Redesigning a minibinder against an FMN reductase-like protein

The surface this binder covers is a helix near the end of the target's chain, together with the loops around it. The target is an NADPH-dependent FMN reductase-like domain-containing protein from Actinomycetota, possibly one domain of it, and the binder is a helical protein of 79 residues. All structures and binding effects here come from computation, not experiment.

Target sequence: MAVLLVVHHSPGPSLGAMLEQVLVGADAAGITGVEIRSVDALNAHASMVQAADGIILGTPANLGYMSGALKHFFDTTYNECLGATDSMPYGVFIHGESDTSGALLGITKIVTGLRWRLAQPDLSCIGAPDQSMLEACWELGAAMAAGLMDLPQA

Starting binder: MSIEELFEKYKKKQKKDIFRSYFNFFKVRYKKAREEGDLEKFLKIMERAAKRAEKGDKEAEKILKEFFEELEKELKKEQ

Structure prediction before any mutation:
Amino acid sequence: MAVLLVVHHSPGPSLGAMLEQVLVGADAAGITGVEIRSVDALNAHASMVQAADGIILGTPANLGYMSGALKHFFDTTYNECLGATDSMPYGVFIHGESDTSGALLGITKIVTGLRWRLAQPDLSCIGAPDQSMLEACWELGAAMAAGLMDLPQA
Amino acid sequence: MSIEELFEKYKKKQKKDIFRSYFNFFKVRYKKAREEGDLEKFLKIMERAAKRAEKGDKEAEKILKEFFEELEKELKKEQ
């Protein structure tokens, strides 16, 4: 059973709607052999990441940076994950009111140090997510989970 | 050739995990597109995903190009 870990914190209405679509997509019909684990960033710890086969990170862009909770997750797990989670496929969804680039840059620097692999395009939403953004969130969840499925042997 | 047979044909050409991942996702997204009745949207979404996946890998690029050419032909038969 492959494990997809979704780490997020205190979504407001907009990030919450995005998170909901990510989780619905990850559980889409036709995806088998993948367990979805959703956890608040303040409750996530290194053993959860080490047990995961893929990870999705969700954060608001607070004051131009990732949430304090997501940063705390990285601060408390980085050393135990370093060298132990190489090539982890990851995805990211970010919501902000005006600028998400600082949050994305901060995440990218950390996961590059962990040698994680970007598996799907980053999703950045400014303001209320429209239908197209919610569909992209669904596709992020579905693509990440589908990527962890075993394939039939030829 | 049916759409299901087409997915299986190109999954069997896999050399890297990238093909397994993308063909698994293509099957899932195709099922959703059938439910929604919008196969044109499915094709556009999958072409964008394939371009991202093949970046820097000429063998993958060729195989995915062939796949989408055949997929478009099969989808047009249903119009």

Every substitution is in the binder. Each mutant is made from, and compared with, the best design so far, called the reference.

1. What do R29M and R52K do? The mutant is a poorer predicted binder, with no reliable placement on the target. In the reference, R29 on helix 2 lies against target W138 and forms a salt bridge with E139, while R52 on helix 3 rests on target P121. Methionine cannot keep that bridge, but either substitution could be responsible.

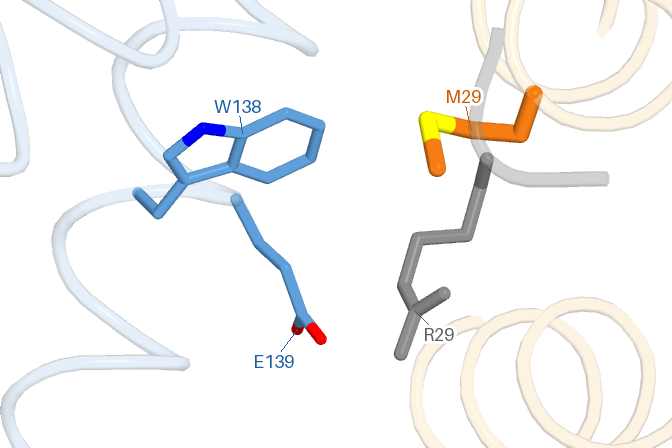
R29M beside target W138 and E139, with the old side chain gray, the new one orange and target residues blue. Each close-up shows one of several predicted models, with close polar atoms joined by dashes; only those that persist from model to model count as bonds in the text.

2. How do R20Y, N24G and R29H fare? This mutant is predicted to bind much more weakly, and its docking is uncertain. Binder N24 normally hydrogen-bonds to the backbone of target A146 and leans on M149, which glycine has no side chain to do. Glycine may also loosen helix 2, and histidine is a shorter, mostly neutral stand-in for R29. R20 has no lasting contact in this reference.

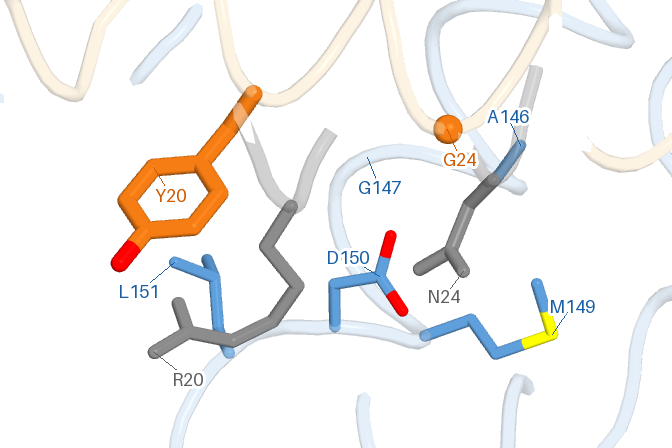
N24G and R20Y near target A146, G147, M149, D150 and L151.

3. What about Y22R with R52Y? The pair is predicted to impair binding severely, leaving no dependable model of the complex. Binder Y22 only grazes target Q120, and R52 rests on P121. These modest contacts do not explain so large a loss.

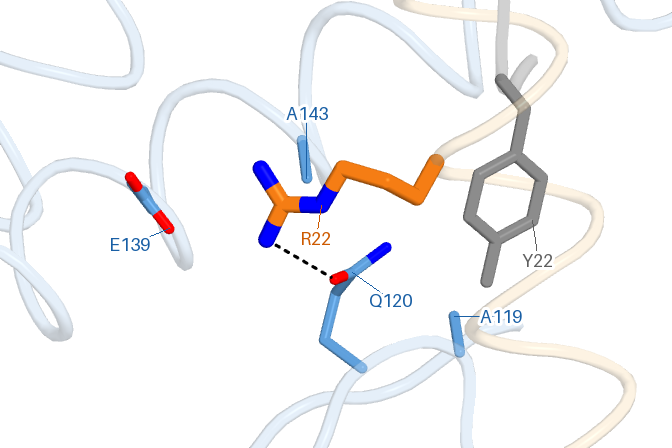
Y22R with target A119, Q120, E139 and A143.

4. What happens with V28K alone? It is expected to be a far weaker binder and finds no convincing position. Binder V28, on helix 2, sits against target I31. Lysine probably forces a long, charged side chain into a spot suited to a compact, nonpolar one.

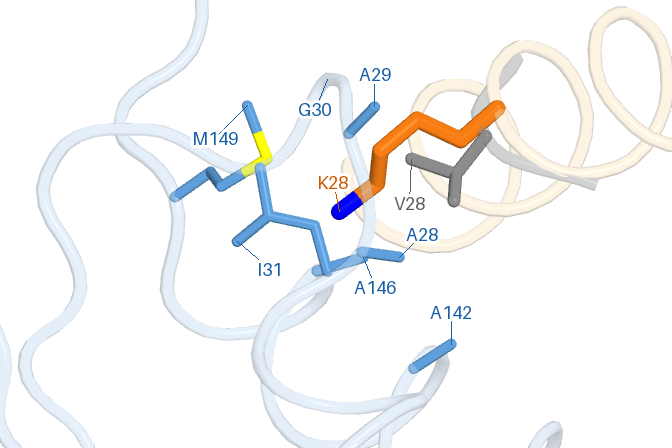
V28K laid onto the earlier design's pose, near target I31, A142, A146 and M149.

5. What follows from K32R and I45F? The mutant is a better predicted binder and becomes the reference. Binder R32 keeps lysine's contact with target W138 and adds a salt bridge to E135, which also pairs with binder R29 in place of K41. F45 only brushes target E139, where isoleucine sat snugly. Arginine's broad, charged tip looks the likelier contributor, though neither change is tested alone.

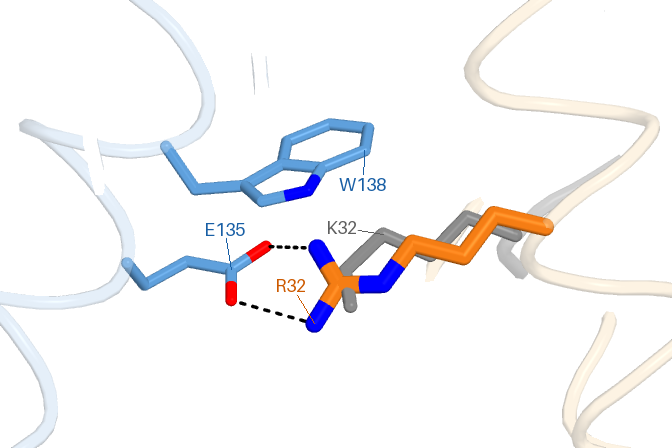
K32R beside target E135 and W138.

6. What is the effect of K31I? It is predicted to improve binding and is carried forward. The binder's lysine lies against target A29 and G30, while isoleucine touches only A29. Nearby, binder V28 gains contact with target G30 and W138. A nonpolar side chain may suit this small, uncharged loop and help helix 2 settle.

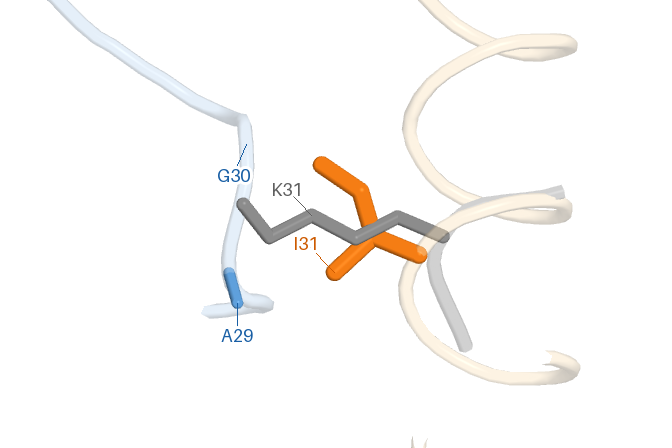
K31I next to target A29 and G30.

7. And S21P? The mutant is predicted to bind far more weakly, with no trustworthy docking. Binder S21 only skims target A146 and G147, so there is little contact to lose. Proline restricts the backbone, which may disturb helix 2 in this particular sequence.

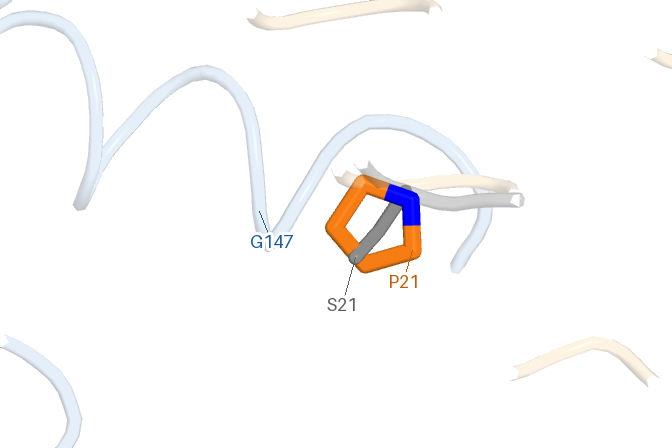
S21P laid onto the earlier design's pose, near target G147.

8. How do F23A, R29Y and R52F work together? They give a poorer predicted binder. Binder Y29 trades salt bridges for hydrogen bonds to target E135 and E139. F52 covers target A119, Q120 and P121, where this reference's arginine has no lasting contact, and binder R20 reaches the loop after the target helix. However, binder N24 loses hydrogen bonds to target A146 and D150. F23 makes no stable target contact, so trimming it might instead weaken the binder's own fold.

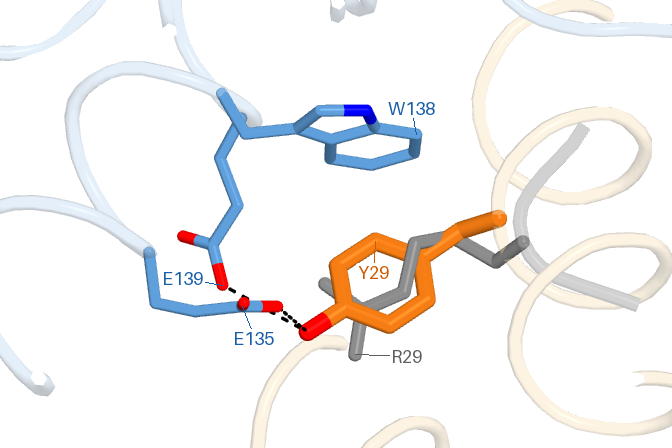
R29Y with target E135, W138 and E139.

9. What comes of S21P, R29Y, R52F and G56E? This mutant is expected to be a much stronger binder and becomes the reference. Binder Y29 lies against target W138 and E139 and hydrogen-bonds to both glutamates, while F52 spreads across L118 to P121. E56 forms a salt bridge with target R117, which glycine could not offer. Binder P21 settles on target G147, R20 hydrogen-bonds to the backbone of G147 and M149, and D17 meets P152. The proline that impairs predicted binding alone is accommodated here, so context evidently matters. No single substitution can take the credit.

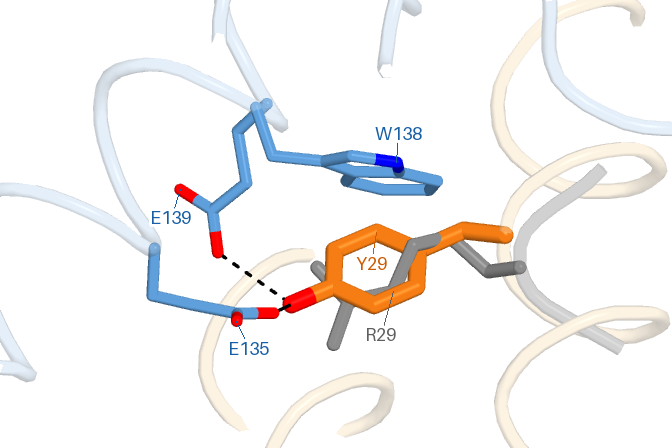
R29Y in this mutant, beside target E135, W138 and E139.

10. Where do F45A, K58P and L64M lead? The mutant is predicted to bind more tightly, and all three are kept. Binder A45 only grazes target E139, which F45 leans on in the reference. Positions 58, in a loop, and 64, on helix 4, make no lasting target contact. Binder V28 gains target A146, while F25 loses it and W138. The contacts do not clearly explain the gain.

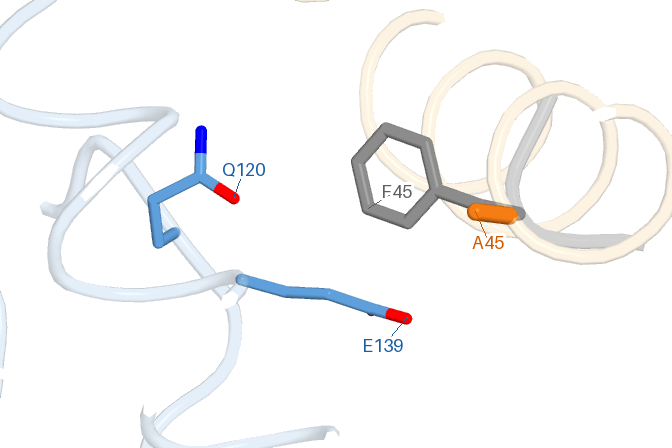
F45A near target Q120 and E139.

11. What do R20A, F25A, V28A and E72K do? They are predicted to impair binding. Alanine at binder position 20 gives up arginine's hydrogen bonds to the backbone of target G147 and M149. Binder F25 covers target E139, A142 and A143, but alanine reaches only A143. Shortening binder V28 keeps target I31 and loses A146. Position 72 stays off the interface, so the three truncations are the likelier cause.

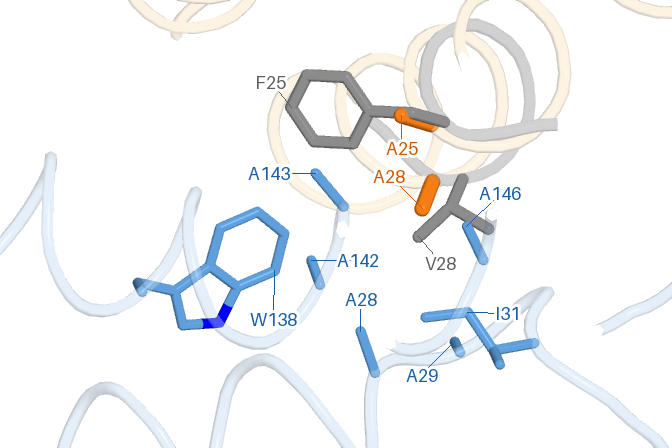
V28A and F25A near target I31, W138, A142, A143 and A146.

12. How does Q14G compare? Predicted binding is essentially unchanged, and the reference stays. Neither residue at this binder loop position holds on to the target. Binder N24 swaps a hydrogen bond to the backbone of target A146 for one to D150, apparently an even trade.

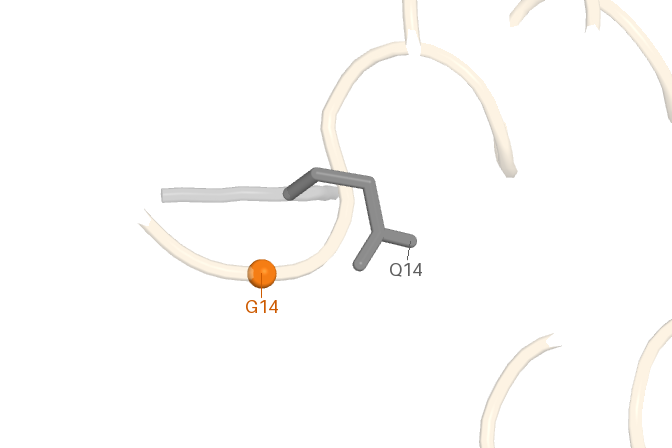
Q14G, with no target residue close enough to be drawn.

13. What about K11L, R20Y, I31F and E56P? The mutant is a far poorer predicted binder, and it shifts on the target. The salt bridges from binder K11 to target D150 and from E56 to R117 vanish, as do the backbone hydrogen bonds made by R20. None of the new side chains finds a lasting contact, including F31, where isoleucine brushes target A29 and G30. Losing polar anchors at several sites plausibly explains the shift.

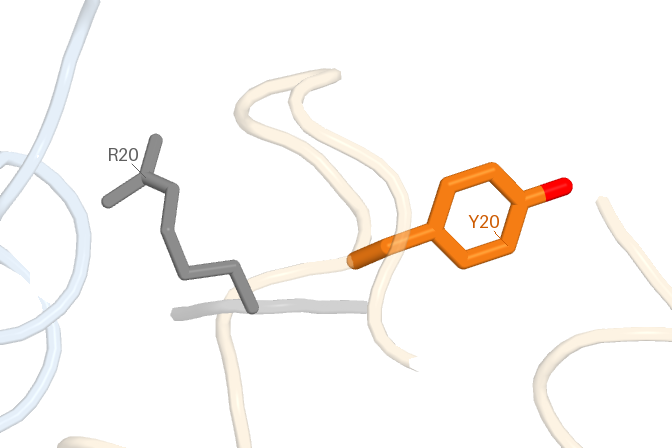
R20Y with the old binder laid onto the new pose and no target residue close enough to be drawn.

14. What results from R20A, V28A and L75V? The mutant is expected to be a much weaker binder. Again binder position 20 loses its hydrogen bonds and position 28 loses target A146. The bridge from binder E56 to target R117 also breaks. L75 has no stable target contact, so any effect of valine is probably indirect.

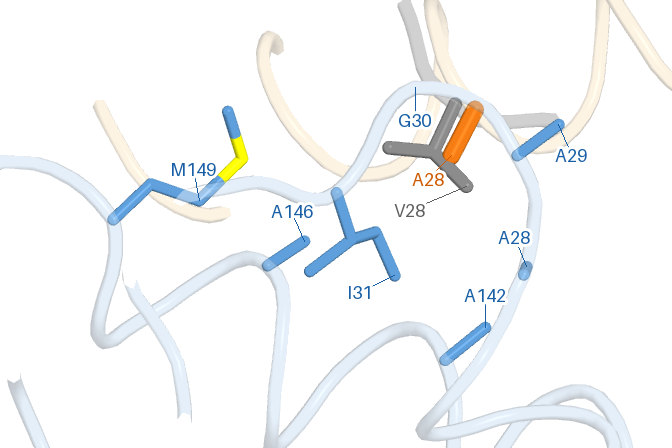
V28A near target I31, A142, A146 and M149.

15. How do R20A, V28A, I31L and I63L fare? They are predicted to impair binding greatly. Binder L31 skims target A29 and G30 just as isoleucine does, and position 63 stays off the interface. The two alanines shed the same contacts as before, and binder D17 again lets go of target P152. That recurring pair is the natural suspect, though its members cannot be separated.

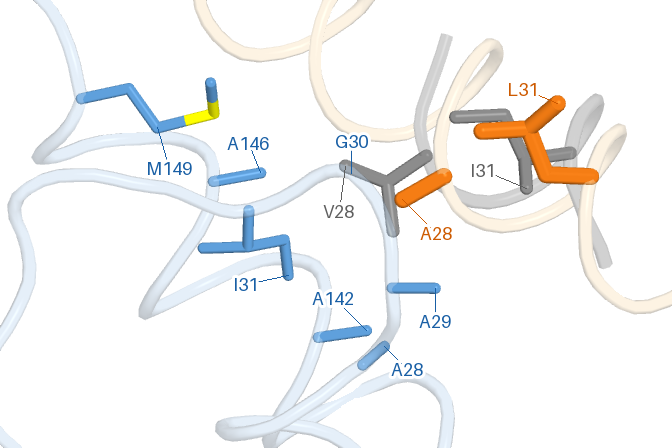
V28A and I31L near target A29, G30, I31 and A146.

16. What happens with I3S, L43Y and A53V? The mutant is predicted to bind far more weakly. None of these positions, on helices 1 and 3, makes lasting target contact before or after. Yet binder N24 and V28 lose their hydrogen bond and packing, respectively, with target A146, and E56 loses R117. Altered packing within the binder may be displacing the side chains that form the interface.

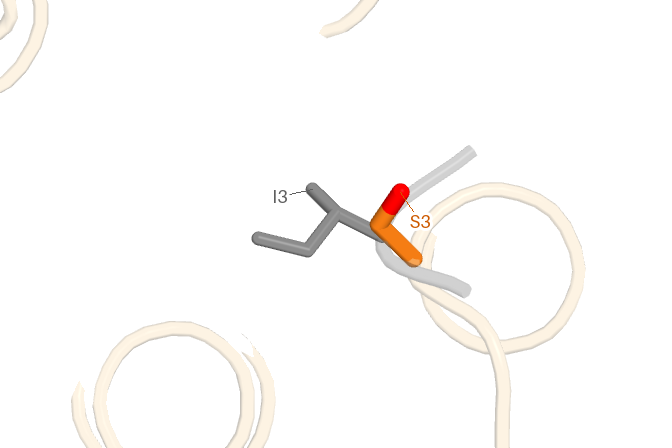
I3S, with no target residue close enough to be drawn.

The best design is mutant 10, a far better predicted binder than the start, with a confidently modelled interface. It carries S21P, R29Y, K31I, K32R, I45A, R52F, G56E, K58P and L64M.

Final binder: MSIEELFEKYKKKQKKDIFRPYFNFFKVYYIRAREEGDLEKFLKAMERAAKFAEKEDPEAEKIMKEFFEELEKELKKEQ

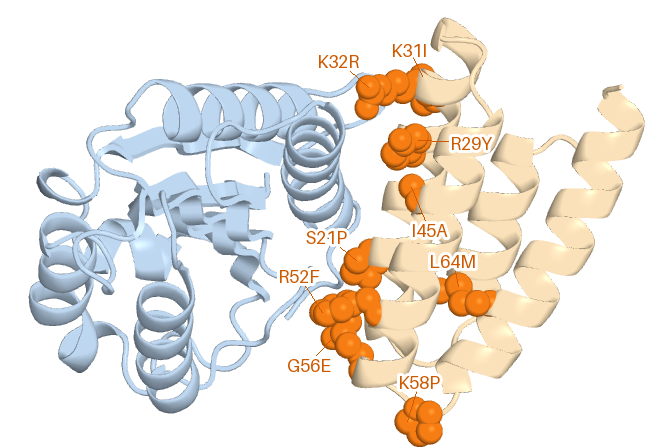
The final complex, with the target pale blue, the binder pale orange and side chains that differ from the start as orange spheres.

For this target, the predictions favor a nonpolar center on binder helix 2: aromatic F25 over target A142 and A143, compact V28 against I31 and A146, and uncharged I31 beside the target's A29 loop. Binder Y29 and R32 lie on target W138, while F52 on helix 3 covers L118 to P121.

Around that center, they favor hydrogen-bond donors and complementary charges. Binder R20 and N24 hold exposed target backbone at A146, G147 and M149. Salt bridges join binder K11 to target D150, R32 to E135, R48 to E139 and E56 to R117. Most of these roles are inferred from contacts and combined substitutions.

The predictions argue against lysine at binder position 28, trimming R20 and V28 together, and removing several polar anchors at once. Proline at 21 is favored only alongside other changes, and even positions away from the interface need care.